# Fitting a minibinder to an acidic ankyrin repeat surface

One glutamate stood out on the target, an ankyrin repeat domain-containing protein from Actinomycetes: three arginines of the starting binder, a helical protein of 86 residues, gathered around it. Every structure and every effect on binding described here was computed, so each is presumably a fair guess but none is a measurement.

Target sequence: MTEPDLSALRERAEHGDTSATDELIELATELGDLLELRRLADAGNPTATDELIQLAAEQGDLQELRRLSDRGNATATDQLIELATELDNMDELKRLADQGSTTAAEQLAELTAE

Starting binder: SRQRRRLRYLLRQLGKDLDLVDEYEAALRDPDRAFALAIELLDEAIDAGNYSGQSSVLRAFLPHVGEEGRREIRRIAREARRAAFQ

Predicted structure:
């Protein structure tokens, strides 16, 4: 119910306050704020990384999922394949199949047969 | 349909029978049923240590659940991930 000063919350989080970091993640998730979650994820926060993946998948943000997938995140790769399949994005599926994803190759074949 | 593709992907991630697609699709029409099913599947994926399955449950069900239910589902998933890192 609290509406904390976002600026103050960020300042505390930047200085290692884990309670402030948790509050930022919860707020960014509720508001759908990809930029905030990305900032926290890039700083190494695994919870923010997971929330970023979920939010990017919900918003259909292929670029964010691709970025995380290219860095080796398996959950992001799975969500990228799922989203690409949903969107009939055969270029994305082919790229992933060429990189060795048997799941992407299977989805590509299934979409081609449709 | 995009919804059916999403559900088929989820069922594969959870190792469940693809014949369940119609049942799950029907559940998505009712936010309370969607919430209940999402919780059941999320708990199952957590118990199995299936991180991709957890993500697929959230993606498939969050659009069909009320705001309070979405917050609860996200909270459960976050708690599970946090516990795994301890």

That glutamate was E86, and the arginines were R2 and R6 on binder helix 1 and R59 on helix 4. The surrounding site was mostly helical and rich in acidic side chains. Binder helix 1 reached toward the target's C-terminal end, helix 4 lay across target Q54, D78 and Q79, and helix 5 met target D50, E51 and E58. Each mutant was made from the current lead, initially the starting binder, and compared with it.

## 1. R2->K

The swap R2->K, at the start of helix 1, left predicted binding about the same. Lysine rested against target E86 just as arginine had, which suggested that either long, positively charged side chain could serve beside this glutamate. The swap was not kept.

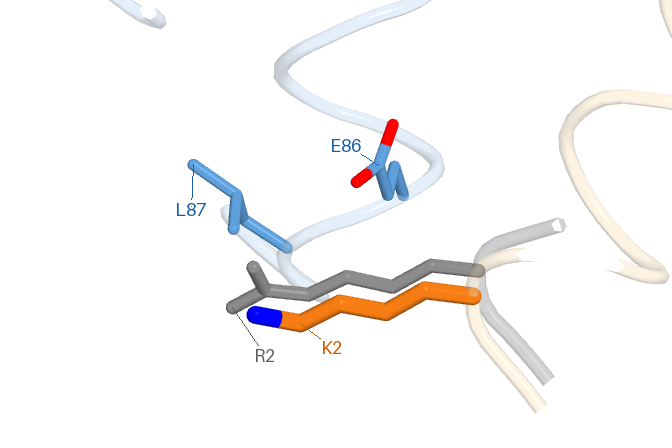
R2->K beside target E86 and L87, with the old side chain in gray, the new one in orange and target residues in blue. Throughout, dashed lines are the polar contacts of just the one model drawn; a bond that most other predictions lack is treated as absent in the text.

## 2. R59->P

R59->P, in helix 4, gave a poorer predicted binder. The arginine had formed salt bridges with target E82 and E86, and had both touched A57 and hydrogen-bonded to its backbone. The mutant could not be placed reliably on the target. Proline lacks arginine's charge and reach and also tends to disrupt helices, so either effect could have been responsible. R59 stayed.

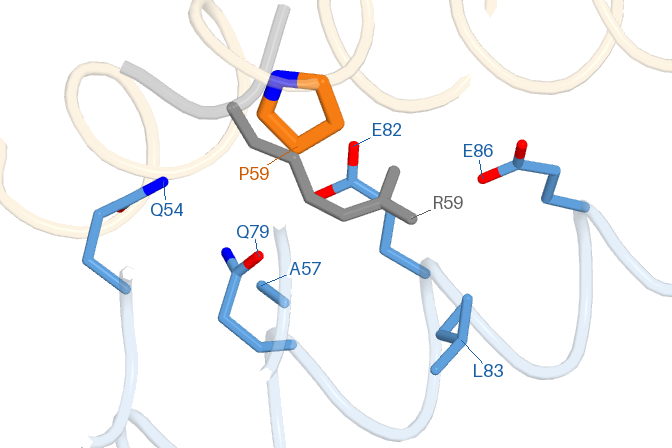
R59->P among target Q54, A57, Q79, E82, L83 and E86.

## 3. R71->E

Reversing a charge in helix 5 with R71->E made no real difference to the score. Arginine had only grazed target E30, and glutamate found no lasting partner. Farther along the helix, binder R81 gained contact with target Q54, and binder R82 with target E26. Position 71 was probably too peripheral in this design for its charge to matter, and the current lead was unchanged.

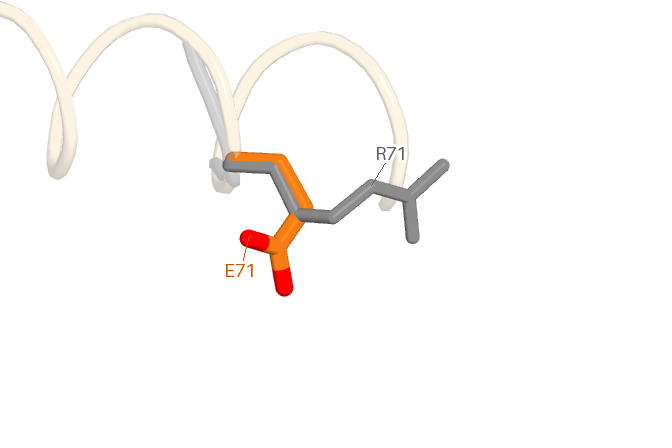
R71->E, with the old binder laid onto the new pose and no target residue near enough to draw.

## 4. S56->L

The helix 4 mutant S56->L was neither a better nor a poorer predicted binder. Serine's hydrogen bond to target E82 gave way to leucine packing against the same residue, and binder R6 also came to touch E82. The added packing may have offset the lost polar bond. Serine was retained.

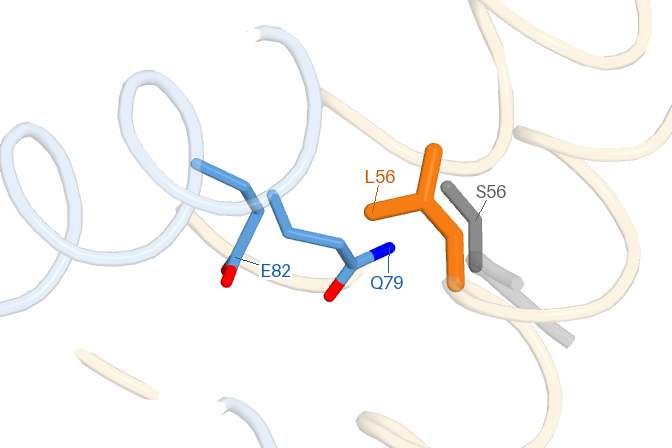
S56->L next to target Q79 and E82.

## 5. S55->L

S55->L, also in helix 4, was predicted to strengthen binding greatly. Serine had hydrogen-bonded to target Q54 and touched Q79, whereas leucine packed against both. Elsewhere, binder Y51 gained contact with target T75, and binder R59 with target E58.

Although glutamine ends in a polar amide, its stem offers nonpolar surface. Leucine probably covered this patch more fully than the small serine could, outweighing the lost hydrogen bond. This mutant became the current lead.

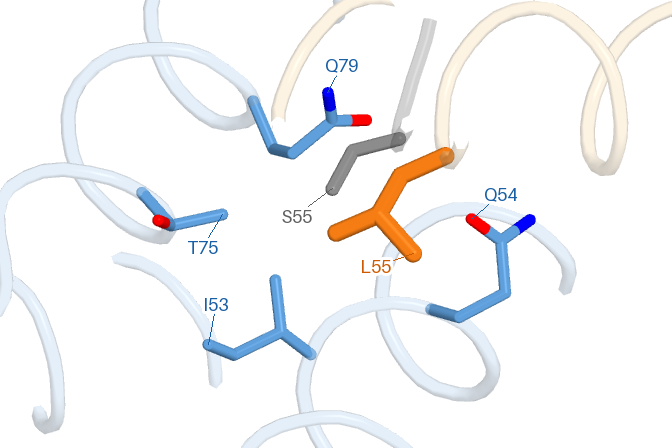
S55->L with target I53, Q54, T75 and Q79.

## 6. R2->T

With R2->T in helix 1, the design was far inferior by the score. In the current lead, R2 lay against target E86 and L87 and formed a salt bridge with E86. The threonine mutant had no trustworthy bound arrangement from which to read contacts. Since lysine had been tolerated earlier, the likely need was for length, positive charge or both, and threonine offered neither. The swap was dropped.

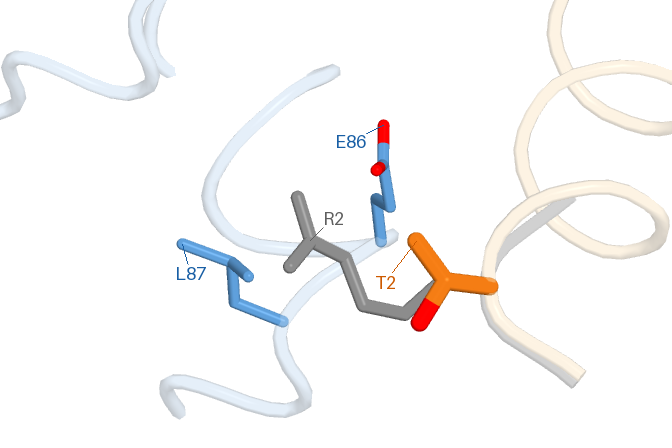
R2->T near target E86 and L87, with the mutant laid onto the earlier design's pose.

## 7. F85->N

F85->N, near the end of helix 5, produced a better predicted binder. The phenylalanine had touched target P46 in the starting complex but had no consistent partner in the current lead. Asparagine made a hydrogen bond to target D50. A small amide able to donate to a carboxylate plausibly suited this acidic edge better than an idle hydrophobic ring. The swap was carried forward alongside L55.

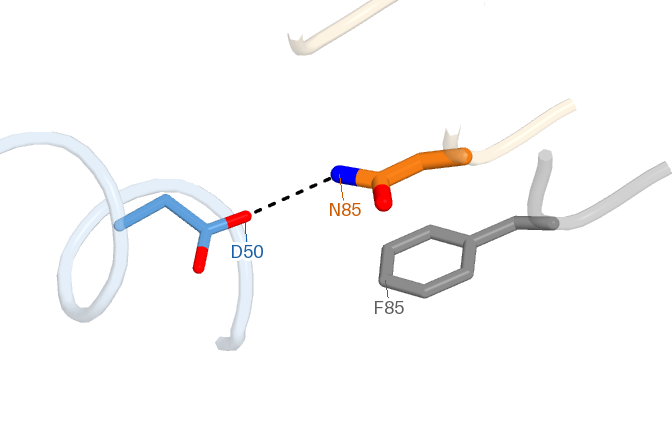
F85->N beside target D50.

## 8. L55->F

The helix 4 swap L55->F was superior by the score. Leucine had contacted target Q54, A57 and Q79. Phenylalanine gave up A57 but kept both glutamines and reached D50, I53 and T75, with a backbone hydrogen bond to Q54 as well.

Its neighbors adjusted too. Binder Y51 left target T75 to pack against and hydrogen-bond with D50, binder R78 met target E26, and binder L58 and L62 lost their packing against target E58. The broad ring seemed to fill the patch more completely, taking in the hydrophobic I53. The current lead now carried F55 and N85.

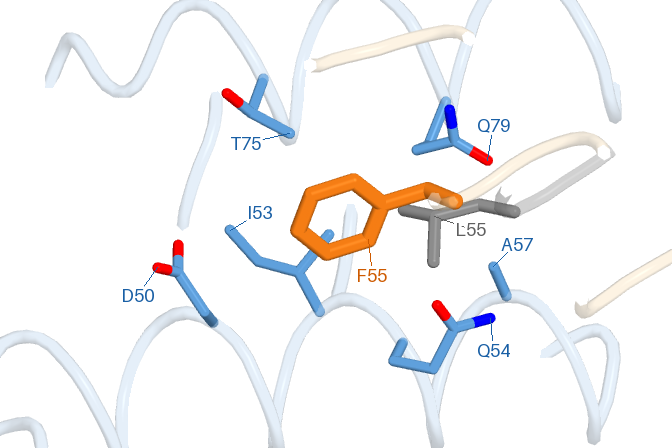
L55->F among target D50, I53, Q54, A57, T75 and Q79.

## 9. L58->R

L58->R, about a turn farther along helix 4, was predicted to weaken binding. Leucine had leaned on target Q54. Arginine kept that contact, added a hydrogen bond to it and formed a salt bridge with target E51, while binder R81 gained one with target D50.

However, binder Y51 lost its packing against D50, and binder S52 and S56 lost hydrogen bonds to target Q79. Accommodating the longer side chain may have unsettled helix 4, at a cost the new charge pairs did not repay. Leucine remained.

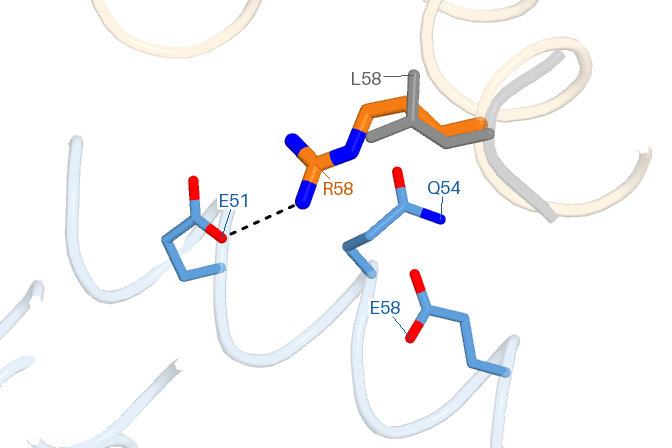
L58->R with target E51, Q54 and E58.

## 10. R82->Y

Predicted binding held roughly level after R82->Y in helix 5. Arginine's salt bridge with target D22 became a tyrosine hydrogen bond, with packing against D22 and T47. Binder N85 gained contact with target P46, but binder R2 lost its salt bridge to E86 and binder S56 its hydrogen bond to Q79. Gains and losses apparently balanced, and the swap was not adopted.

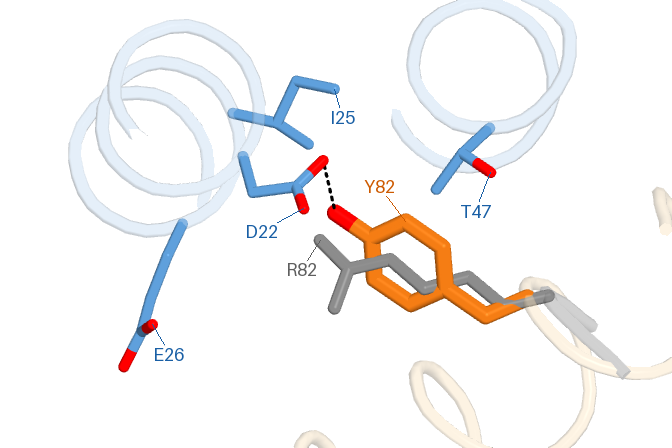
R82->Y near target D22, I25, E26 and T47.

## 11. L62->G

The mutant L62->G, in helix 4, was a poorer predicted binder. Leucine had only brushed target E58 and glycine made no stable contact, so direct contacts did little to explain the result. Binder R5, R78 and R81 gained salt bridges, while R78 lost its packing against target E26 and R81 its hydrogen bond to target Q54. Flexible glycine may have destabilized the helix or removed support within the binder. L62 was kept.

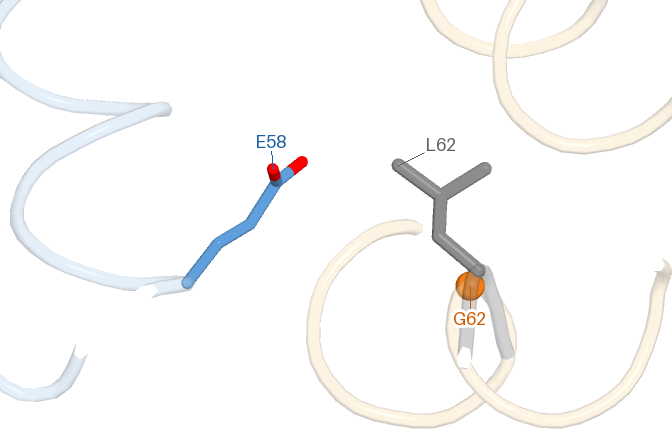
L62->G beside target E58.

## 12. F55->I

A large loss of binding was predicted for F55->I in helix 4. Isoleucine still touched target Q54 and Q79, but lacked the ring's contacts with D50, I53 and T75 and the backbone hydrogen bond to Q54. Binder Y51 shifted its hydrogen bond to the backbone of target D50 and returned to T75, while binder S52 traded a hydrogen bond with target D78 for one with Q79.

Hydrophobicity alone therefore seemed insufficient. Isoleucine is as large as leucine but branches next to the backbone, a shape that may have fitted less well than either leucine or the flat ring. F55 stayed in the current lead.

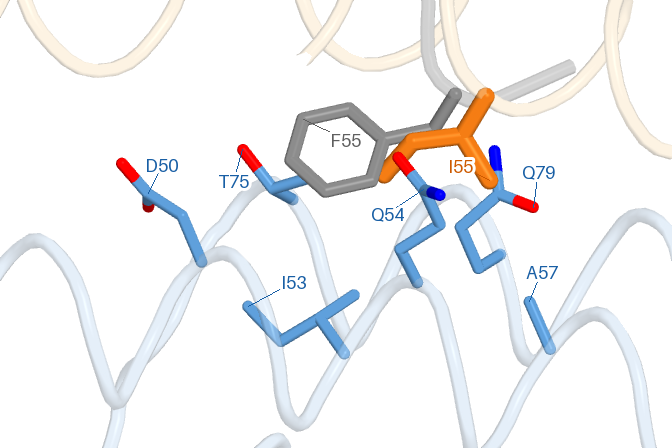
F55->I among target D50, I53, Q54, A57, T75 and Q79.

## 13. Y9->N

Y9->N, in helix 1, made a much poorer predicted binder. Tyrosine had lain across target E82, T85 and Q107, all of which the shorter asparagine scarcely reached. Binder R5 lost its hydrogen bond to the backbone of target E86, and binder S52 and S56 lost theirs to Q79, although binder N85 gained contact with P46. The large ring probably helped seat both helix 1 and helix 4. The swap was discarded.

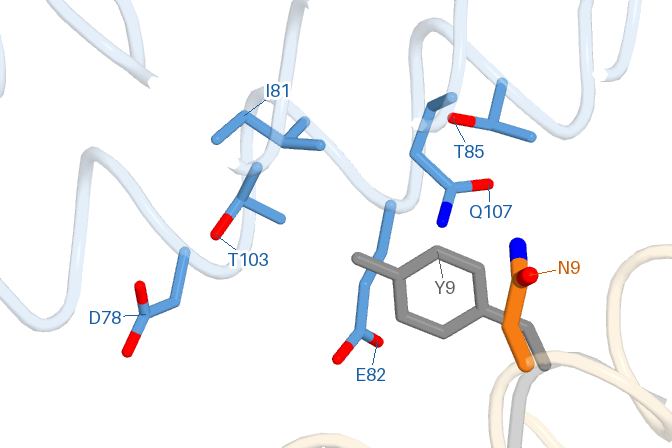
Y9->N with target D78, I81, E82, T85, T103 and Q107.

## 14. R5->K

By the score, the helix 1 swap R5->K was about neutral. Both side chains packed against target E86. The hydrogen bond to the target's backbone moved from E86 to T85, and the salt bridge moved from E114 to D88. With acidic loop residues within reach, a different positive side chain could apparently find an equivalent partner. The current lead kept R5.

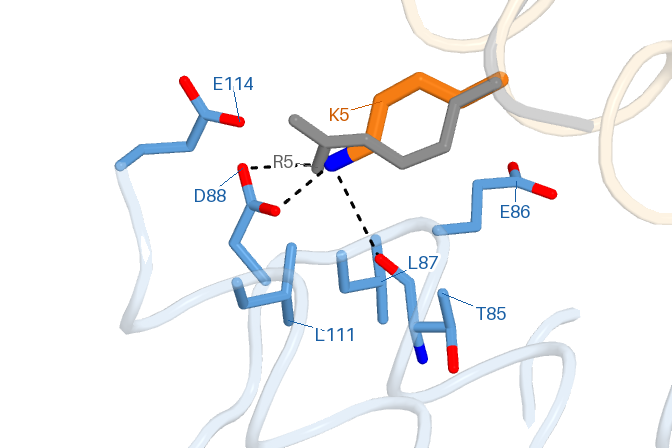
R5->K near target T85, E86, L87, D88, L111 and E114.

## 15. R82->A

Trimming a helix 5 side chain with R82->A left predicted binding essentially unchanged. The salt bridge to target D22 disappeared, and alanine made no persistent contact in its place. Together with the tyrosine mutant, this suggested that position 82 contributed little, as is common for salt bridges exposed to water at the rim of an interface. The swap was not carried forward.

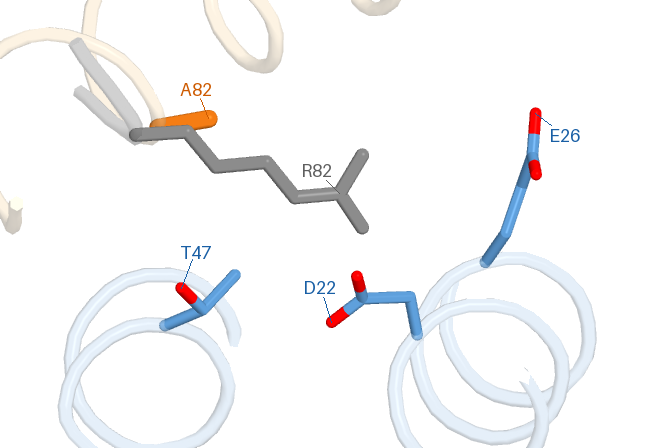
R82->A with target D22, E26 and T47.

## 16. Y9->H

Y9->H, in helix 1, was predicted to weaken binding sharply. Histidine touched and hydrogen-bonded to target E82 but lost tyrosine's packing against T85 and Q107. Around target E86, binder R2 lost its salt bridge and binder R5 and R6 their packing. New contacts from binder R5 to target D88 and from binder R59 to target L83 did not compensate. As with asparagine, the side chain was probably too small to span the patch, even with an aromatic ring. Tyrosine stayed.

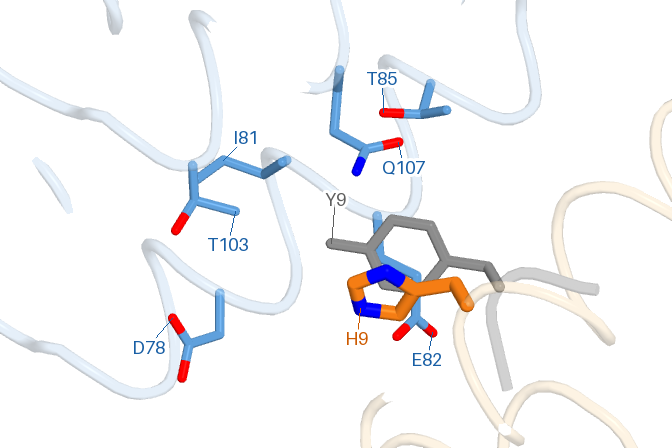
Y9->H with target D78, I81, E82, T85, T103 and Q107.

## The final design and what the target favored

The best design overall was mutant 8, a far better predicted binder than the start, with a confidently modelled interface. It differed from the starting sequence by S55->F/F85->N.

Final binder: SRQRRRLRYLLRQLGKDLDLVDEYEAALRDPDRAFALAIELLDEAIDAGNYSGQFSVLRAFLPHVGEEGRREIRRIAREARRAANQ

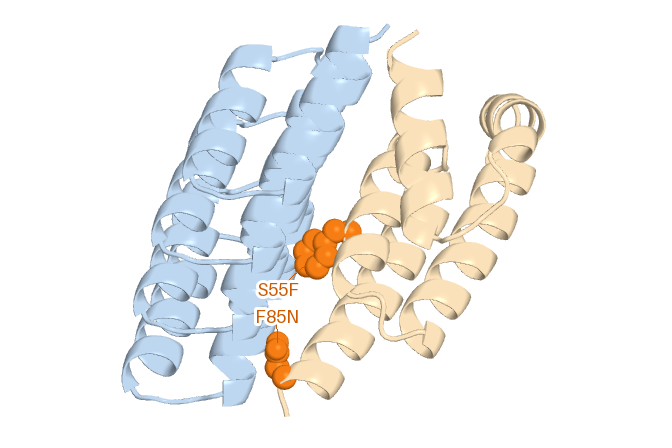
The whole final complex, with the target in pale blue, the binder in pale orange and the side chains of S55->F/F85->N as orange spheres.

The predictions favored two large aromatic side chains set among positive charges. At binder position 55, phenylalanine did best, covering target D50, I53, Q54, T75 and Q79. Leucine was a great advance on serine, while isoleucine fell far short of phenylalanine. At position 9, tyrosine spanned target E82, T85 and Q107, and neither asparagine nor histidine could stand in for it.

Around target E86, the predictions favored long, positive side chains: arginine or lysine at binder positions 2 and 5, and arginine at 59, though that was compared only with proline. They also preferred leucine at 58 and 62, and asparagine over phenylalanine at 85, although its hydrogen bond to target D50 was not a steady feature of the final complex. Binder positions 56, 71 and 82 tolerated the swaps tried.

The changes to avoid, by these predictions, were smaller side chains at 9 or 55, a short neutral residue at 2, proline at 59 and glycine at 62. Arginine at 58 belonged with them: even on so acidic a target, an added salt bridge did not guarantee stronger predicted binding.